The starting design is an antibody Fv lying across a mostly helical face of a HEPN domain-containing protein from Chloroflexota. All structures and changes in binding described here are computed, not measured.

Target: MSRFIPAAERIRRAHKLILKARDLPVPAEFGKYNLTYIAEVKDLLQQARDLVKFIPYTPTATDEMKAEVKQIFEDADLANQELLH

Starting design: VH: DVQLQESGPSLVKPSQTLSLTCSVTGDLVGNKRWSWIRKFPGNRLEYMGFVGYNGNAHYNPSLKSRISITRDTSKNQYYLDLNSVTTEDTATYYCANYNFDYWGQGTLVTVSA VL: DIVLTQSPATLSVTPGNSVSLSCRASQSIVFFLHWYQQKSHESPRLLIKYAEERLSGIPSRFSGSGSGTDFTLSINSVETEDFGMYFCQQTRTTTSTFGGGTKLEIK

This is the structural model for those sequences.
């Protein structure tokens, strides 16, 4: 199996990680201020960023790929803001 | 299991405000994003907007001057207010979660003099 | 706004035959395309998300394909329970949009 996942699949997985973060159950104890919940949200969002962060800097990066990565970063930032703030 | 239920008037007069409630069970309203969608006669669907975690909302620009989507986490409900309705706002109104995998049953609202 | 054009508007089919429904976007939506079934007097039912991912509980005769601007929902061996409306939806942008629908009816 390739450890270097193709760019299209990395983009797909990154979006799914952001969706997974948004679907995490908010704990009864402390709600969105629960430290384990905060860590899990931030970890999923960072995994999403990490999957795609180098795509724009590859020799074969297209404008479409760069736009897709930009959207993933925007979605991750929005999820962080809406879930944790 | 998440369930959504619309409630509100079935008849609204032109120029009034259409106000609907979505009651949510099986999840907390404050934890996720929640949407309103409507279906016109003739089977055209329109996304109206959502309310998010901190009460922040996003609205379809075509409705932005007339629409408000709000929530009440203590009642586990969220709401649609559509101002200055006309007969063109006659539709079946649905609440749904942001991922659209849970929908209410829909409520028909007729706008008529 | 991103416009989704569904074709054909009506598709008449004898049960047991296979059909394909088309959804075309006015600009690339990558894979942010979802398919719904809506039967009379029911709420929309999500069938396929992200162009090709069938939801749990959806029969395997339903499949989705495509990327960019051209997307297809395929139904192999249509059953009588499949008749109704089918909608596509894009979520590439924050303001989501829906296609105009395809009515699947018995021939």
């Amino acid at each position: 199996m390739s450890r270097f996942i193709p760019a299209a699949e990395r983009i797909r997985r990154a979006h799914k990680l952001i969706l997974k973060a948004r679907d995490l159950p908010v704990p009864a104890e402390f709600g969105k201020y629960n430290l384990t919940y905060i860590a899990e949200v931030k970890d999923l969002l960072q995994q999403a960023r990490d999957l795609v962060k180098f795509i724009p800097y590859t020799p074969t990066a297209t404008d479409e790929m760069k736009a897709e990565v930009k959207q993933i970063f925007e979605d991750a930032d929005l999820a962080n803001q809406e879930l944790l703030h | 299991d998440v369930q959504l239920q619309e409630s509100g008037p079935s008849l609204v007069k032109p120029s009034q405000t259409l106000s609907l409630t979505c009651s949510v069970t099986g999840d907390l309203v404050g934890n996720k994003r929640w949407s309103w969608i409507r279906k016109f006669p003739g089977n055209r669907l329109e996304y109206m907007g959502f309310v998010g975690y901190n009460g922040n909302a996003h609205y379809n620009p075509s409705l932005k001057s007339r629409i408000s989507i709000t929530r009440d986490t203590s009642k586990n409900q969220y709401y649609l207010d559509l101002n200055s309705v006309t007969t063109e706002d006659t539709a079946t109104y649905y609440c749904a979660n942001y991922n659209f995998d849970y929908w209410g049953q829909g409520t028909l609202v007729t706008v008529s003099a | 706004d991103i416009v989704l054009t569904q074709s054909p508007a009506t598709l008449s089919v004898t049960p047991g035959n296979s059909v394909s429904l088309s959804c075309r976007a006015s600009q690339s939506i990558v894979f942010f395309l979802h398919w719904y079934q809506q039967k009379s007097h029911e709420s929309p039912r999500l069938l396929i998300k992200y162009a090709e991912e069938r939801l749990s509980g959806i029969p395997s005769r339903f499949s989705g394909s495509g990327s960019g601007t051209d997307f297809t929902l395929s139904i192999n061996s249509v059953e009588t329970e499949d008749f109704g409306m089918y909608f596509c939806q894009q979520t590439r942008t924050t303001t989501s949009t829906f296609g105009g629908g395809t009515k699947l009816e018995i021939k």

Numbering is sequential along each chain, and residues without a VH or VL label belong to the target. VL F31, VL F32 and VL Y50 cover the helix carrying R12, H15, K16 and L19, while VL E52 and VL E53 pair with its positive charges. The VH loops reach R22, D23 and V26, along with E82 and L83 near the C-terminus. Each mutant is built on the template, the best design so far.

In VH N99S + VL V30I, the asparagine being replaced hydrogen-bonds to D23 and the valine rests against E68. Per the model, binding moves downward relative to the template. No reliable pose emerges. Serine may be too short to reach D23, but the two effects cannot be separated.

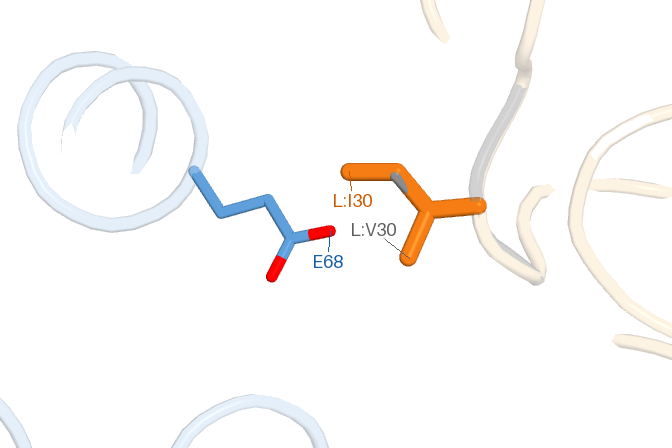
VL V30I overlaid on the template's pose beside target E68, with the old side chain gray, the new one orange and the target blue. The close-ups each come from a single predicted structure, whose polar contacts are dashed; the description keeps to bonds found in a majority of the models.

VH Y53Q + VH A57T + VH D101A + VL E52D alters two contact residues. VH Y53 hydrogen-bonds to the R22 backbone and leans on E82 and L83, and VL E52 forms a salt bridge with R12. The prediction is greatly improved binding, and this becomes the template. VH Q53 keeps the packing and bonds to the L83 backbone, VH K32 gains the backbones of R22 and L24, and VH R33 pairs with E82. Both VL acids let go of R12, and VH N99 releases D23. Better VH anchoring probably outweighs those losses, though no single mutation can be credited.

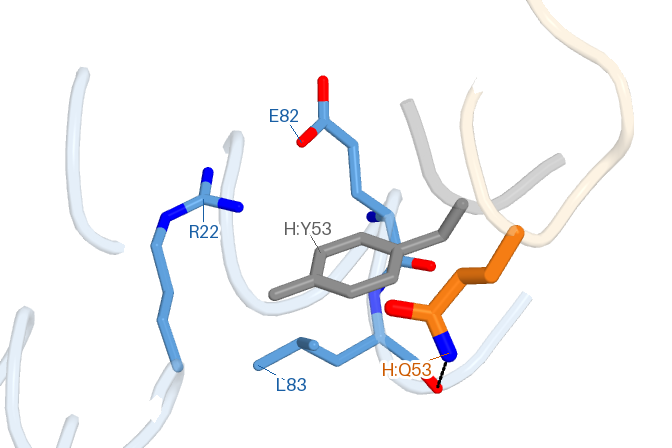
VH Y53Q with target R22, E82 and L83.

VH N54V + VL F31I replaces an asparagine bonded to target K32 and the Q81 and H85 backbones, and a ring lying on R12, H15 and K16. Swapping these in is expected to leave a much weaker binder. The Fv cannot be placed with confidence. Valine lacks the amide and isoleucine the flat face, and either loss could matter.

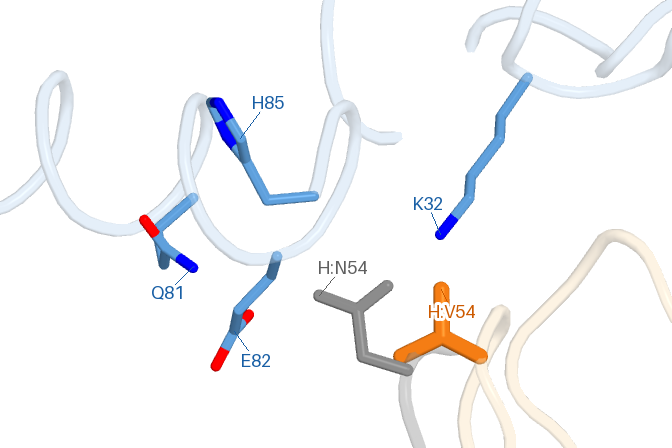
VH N54V with target K32, Q81, E82 and H85.

VH Q53Y + VL F31L restores tyrosine where glutamine meets E82 and L83, and changes the same ring over R12, H15 and K16. For this binder, the pair severely hinders predicted binding. The pose is uncertain, but leucine may cover the helix poorly, and tyrosine may undo the new VH hydrogen bonds.

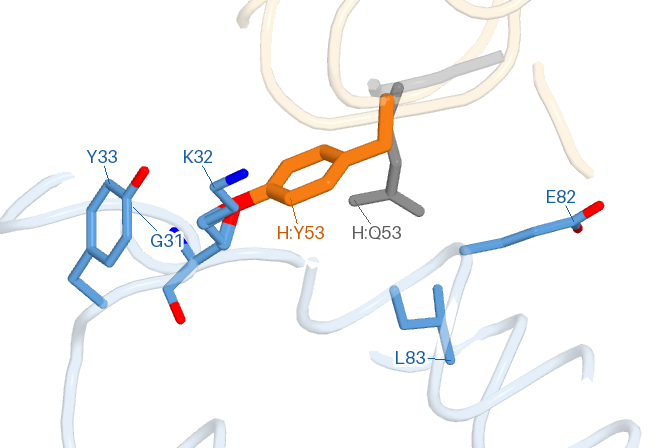
VH Q53Y with target G31, K32, Y33, E82 and L83.

VH N31L changes a residue resting on V26, in a target loop. It is likely detrimental to binding relative to the template. Leucine still touches V26, but neighbouring VH K32 loses its bonds to the R22 and L24 backbones. A hydrophobic partner looks natural for valine, yet it seems to nudge the binder's loop out of register.

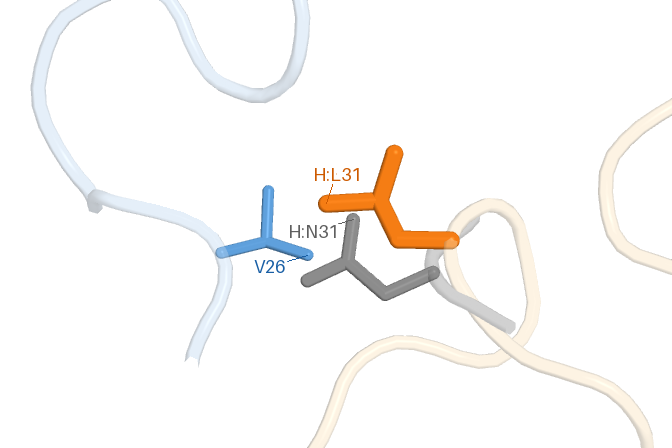
VH N31L with target V26.

VL R92G removes an arginine that pairs with E68 and lies against Q71. Modelled binding moves sharply downward, with no dependable pose. The salt bridge probably secures this edge of the interface, although glycine may also loosen the loop.

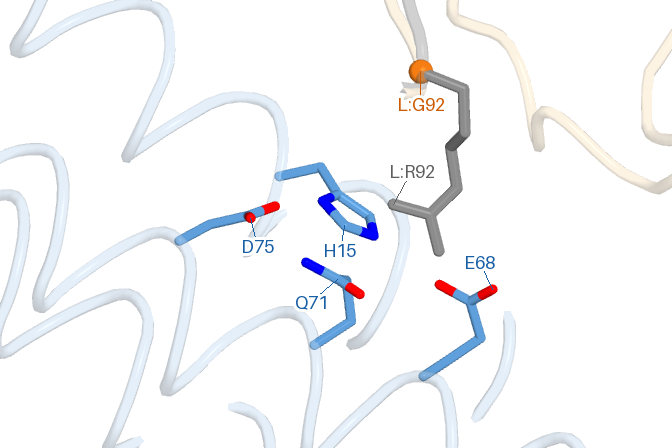
VL R92G overlaid on the template's pose, with target H15, E68, Q71 and D75.

VL F32I replaces the ring sitting on H15 and L19. The computed call is binding much weaker than the template's. No convincing complex forms, perhaps because a branched side chain cannot reproduce the ring's fit against the histidine.

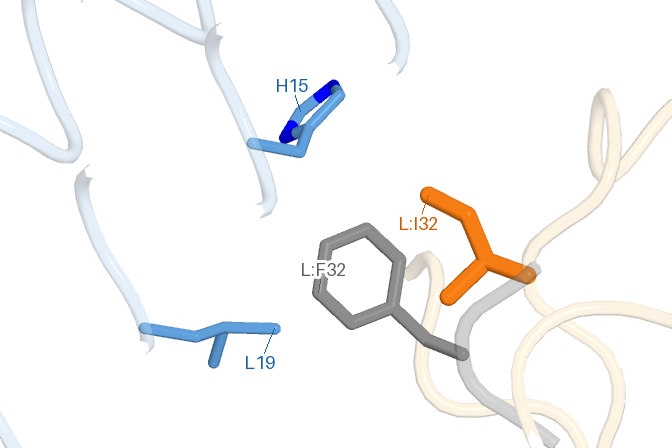
VL F32I with target H15 and L19.

In VH N31M + VH Y98K, the original asparagine touches V26 and the tyrosine both hydrogen-bonds to and lies against D23. The swap is predicted to leave a far weaker binder. Methionine reaches V26 and target K32, but lysine makes no lasting contact, despite a charge that complements D23. VH R33 settles against R22 and VL E53 regains R12, while VH K32 loses the R22 backbone. Both the missing ring and a disturbed CDR-H1 could contribute.

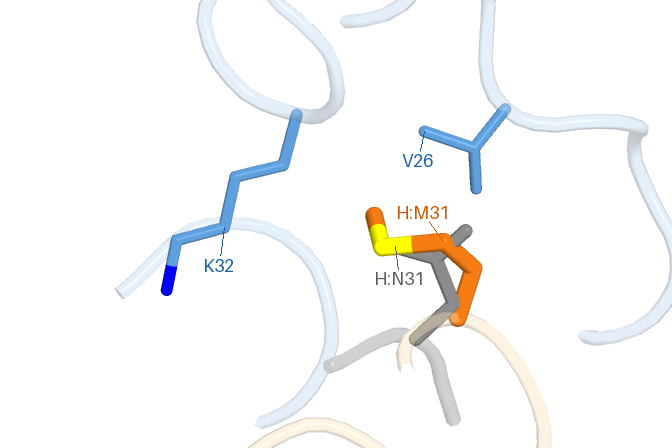
VH N31M with target V26 and K32.

VH K32M + VH Q53Y + VL F31W + VL E53Q changes, respectively, the partners of the R22 and L24 backbones, of E82 and L83, of the helix around H15, and of the K16 charge. Together they strongly hinder binding in the model. With no trustworthy pose, the cause stays open, though methionine cannot make the lysine's hydrogen bonds and glutamine cannot form a salt bridge.

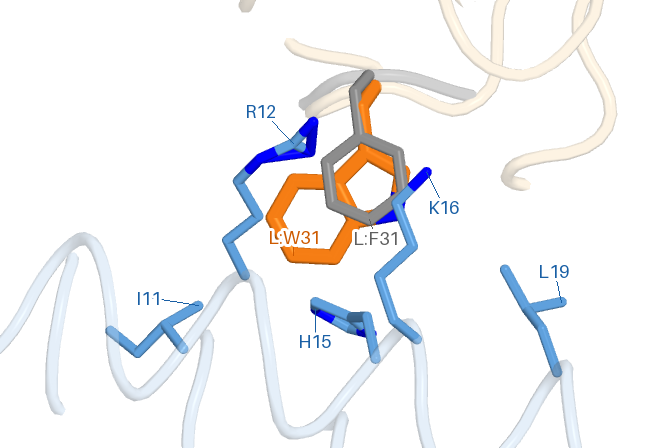
VL F31W overlaid on the template's pose, with target I11, R12, H15, K16 and L19.

VH Q53I alters only the glutamine that contacts E82 and L83 and bonds to the latter's backbone. It is likely very detrimental to binding. Isoleucine only grazes E82, and VH K32 loses its backbone bonds. This suggests that the slender polar glutamine helps seat the adjacent loop as well as its own.

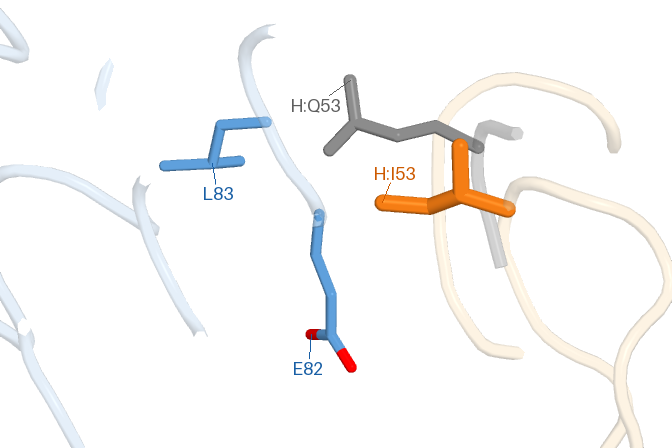
VH Q53I with target E82 and L83.

VL F32M + VL R92S replaces the ring on H15 and L19 and the arginine at E68 and Q71. Per the model, binding falls far below the template's. The placement is unreliable, but the result fits the single mutants at these positions, as both ring and charge are gone.

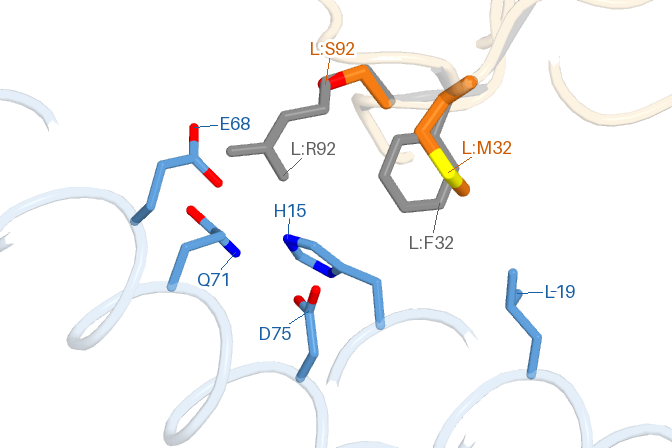
VL F32M + VL R92S overlaid on the template's pose, with target H15, L19, E68, Q71 and D75.

VH Y98W enlarges the aromatic residue that touches and hydrogen-bonds to D23. The call is essentially unchanged predicted binding, so the template stays. Tryptophan gives up the bond but lies against both R22 and D23. Broader packing may compensate, which would make the ring more important than the hydroxyl.

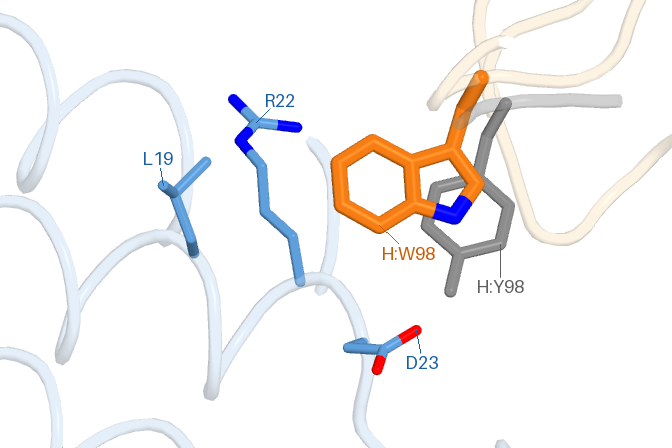
VH Y98W with target L19, R22 and D23.

VH R33H + VL V30Y changes an arginine that pairs with E82, close to the like-charged R22, and a valine that just brushes E68. Swapping them in is expected to give a much weaker binder. No clear pose results. Histidine, shorter and mostly neutral, probably forfeits the salt bridge, and tyrosine may crowd the other edge.

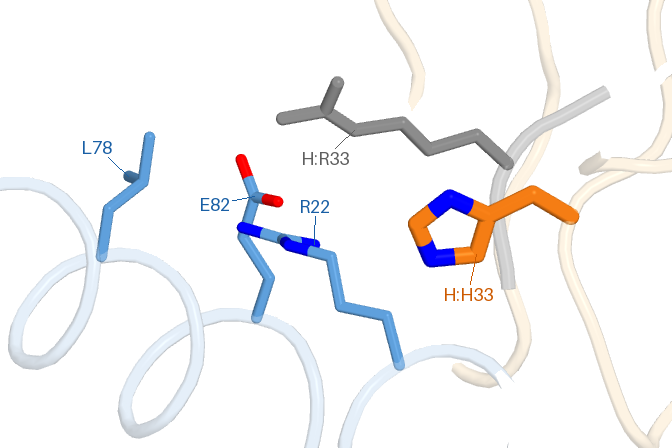
VH R33H with target R22, L78 and E82.

VH T57A + VH H58Y + VL V30I + VL T91V involves no steady contacts beyond the light touch of VL V30 on E68. For this Fv, the set greatly hinders computed binding. The pose is unresolved, and the template's contacts do not explain the loss.

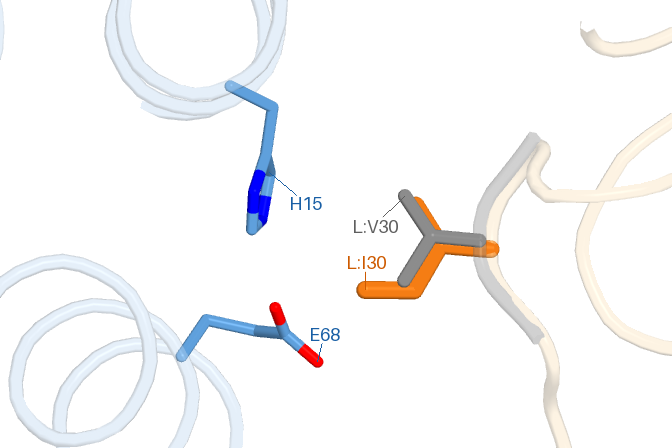
VL V30I overlaid on the template's pose, with target H15 and E68.

VH W34R replaces a tryptophan with no stable target contact. It is predicted to benefit binding and is carried forward as the template. The arginine also stays off the target, but VH N54 and VH N56 now press against E82. The effect looks indirect, perhaps a shift in how CDR-H2 is supported.

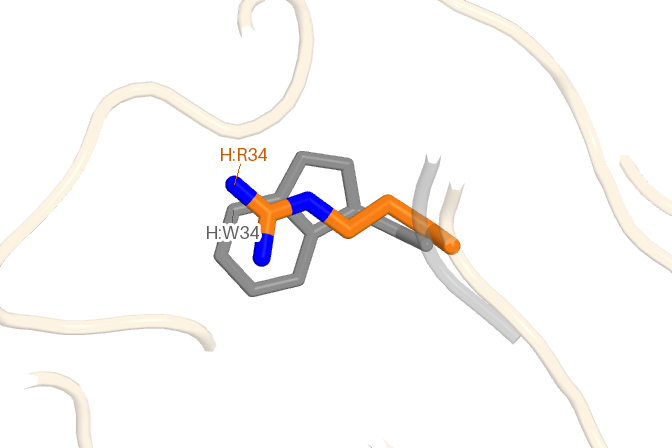
VH W34R, with no target residue near enough to draw.

VL T91V + VL T95N changes two CDR-L3 threonines, neither in steady contact with the target. Modelled binding moves upward, and this mutant becomes the template. Neither new residue engages the target, but VL R92 adds a salt bridge to D75. The pair may reposition the loop, though their shares are unknown.

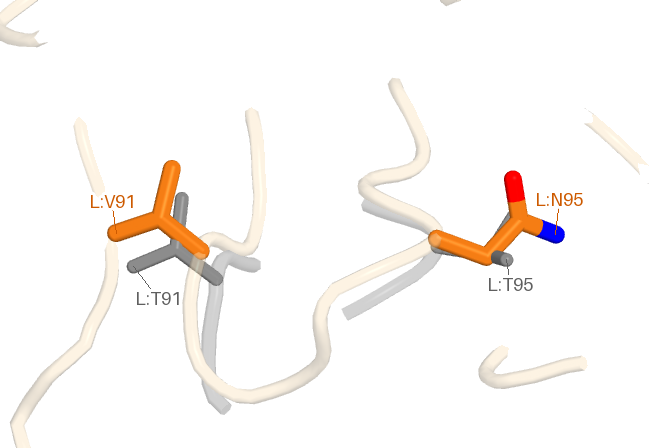
VL T91V + VL T95N, with no target residue near enough to draw.

VL F32W enlarges the ring on H15 and L19. The prediction is greatly weakened binding relative to the template. Tryptophan keeps both contacts, but VL R92 loses D75. Its bulk may displace the arginine, and with isoleucine also disfavored, this site appears to select for phenylalanine's size and shape.

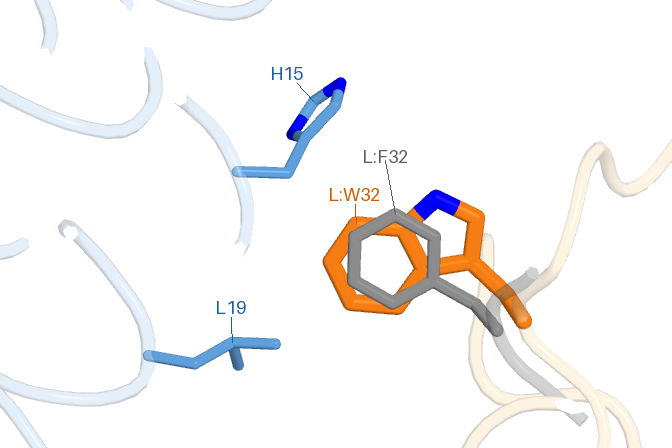
VL F32W with target H15 and L19.

The best design overall carries VH W34R + VH Y53Q + VH A57T + VH D101A + VL E52D + VL T91V + VL T95N. It has a confidently modelled interface and is predicted to bind far better than the start.

Final design: VH: DVQLQESGPSLVKPSQTLSLTCSVTGDLVGNKRRSWIRKFPGNRLEYMGFVGQNGNTHYNPSLKSRISITRDTSKNQYYLDLNSVTTEDTATYYCANYNFAYWGQGTLVTVSA VL: DIVLTQSPATLSVTPGNSVSLSCRASQSIVFFLHWYQQKSHESPRLLIKYADERLSGIPSRFSGSGSGTDFTLSINSVETEDFGMYFCQQVRTTNSTFGGGTKLEIK

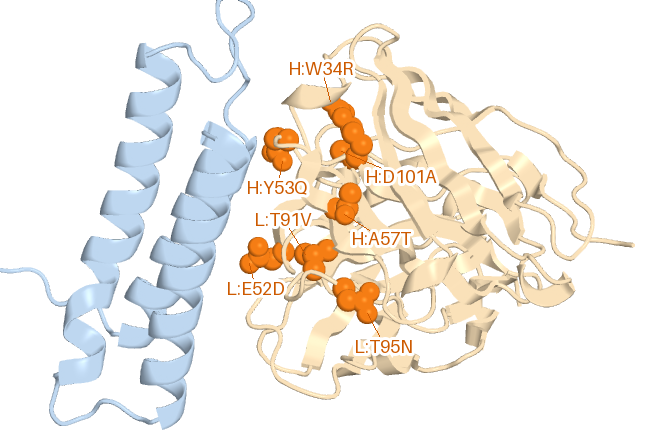
The final complex, with the target pale blue, the binder pale orange and side chains that differ from the start as orange spheres.

The predictions favor aromatic packing on the target's H15 helix, surrounded by polar anchors. On the light chain, that means VL F31 and VL F32 over R12, H15, K16 and L19, with VL Y50 on L19, acidic VL E53 opposite K16, and VL R92 bridging E68 and D75. On the heavy chain, it means VH N31 beside V26, VH K32 holding the R22 and L24 backbones, and tyrosine or tryptophan at VH 98 against D23. Around E82, the favored set is basic VH R33 with the amides of VH Q53, VH N54 and VH N56.

The predictions argue against hydrophobic replacements at VH 31 and VH 53, reshaping VL F32, or removing VL R92. Changes at VL 30 and VL 31 also fare poorly, though they appear only alongside other mutations. Salt bridges to R12 seem dispensable, while non-contacting positions beside the anchors are worth exploring, since they may improve how those anchors meet the target.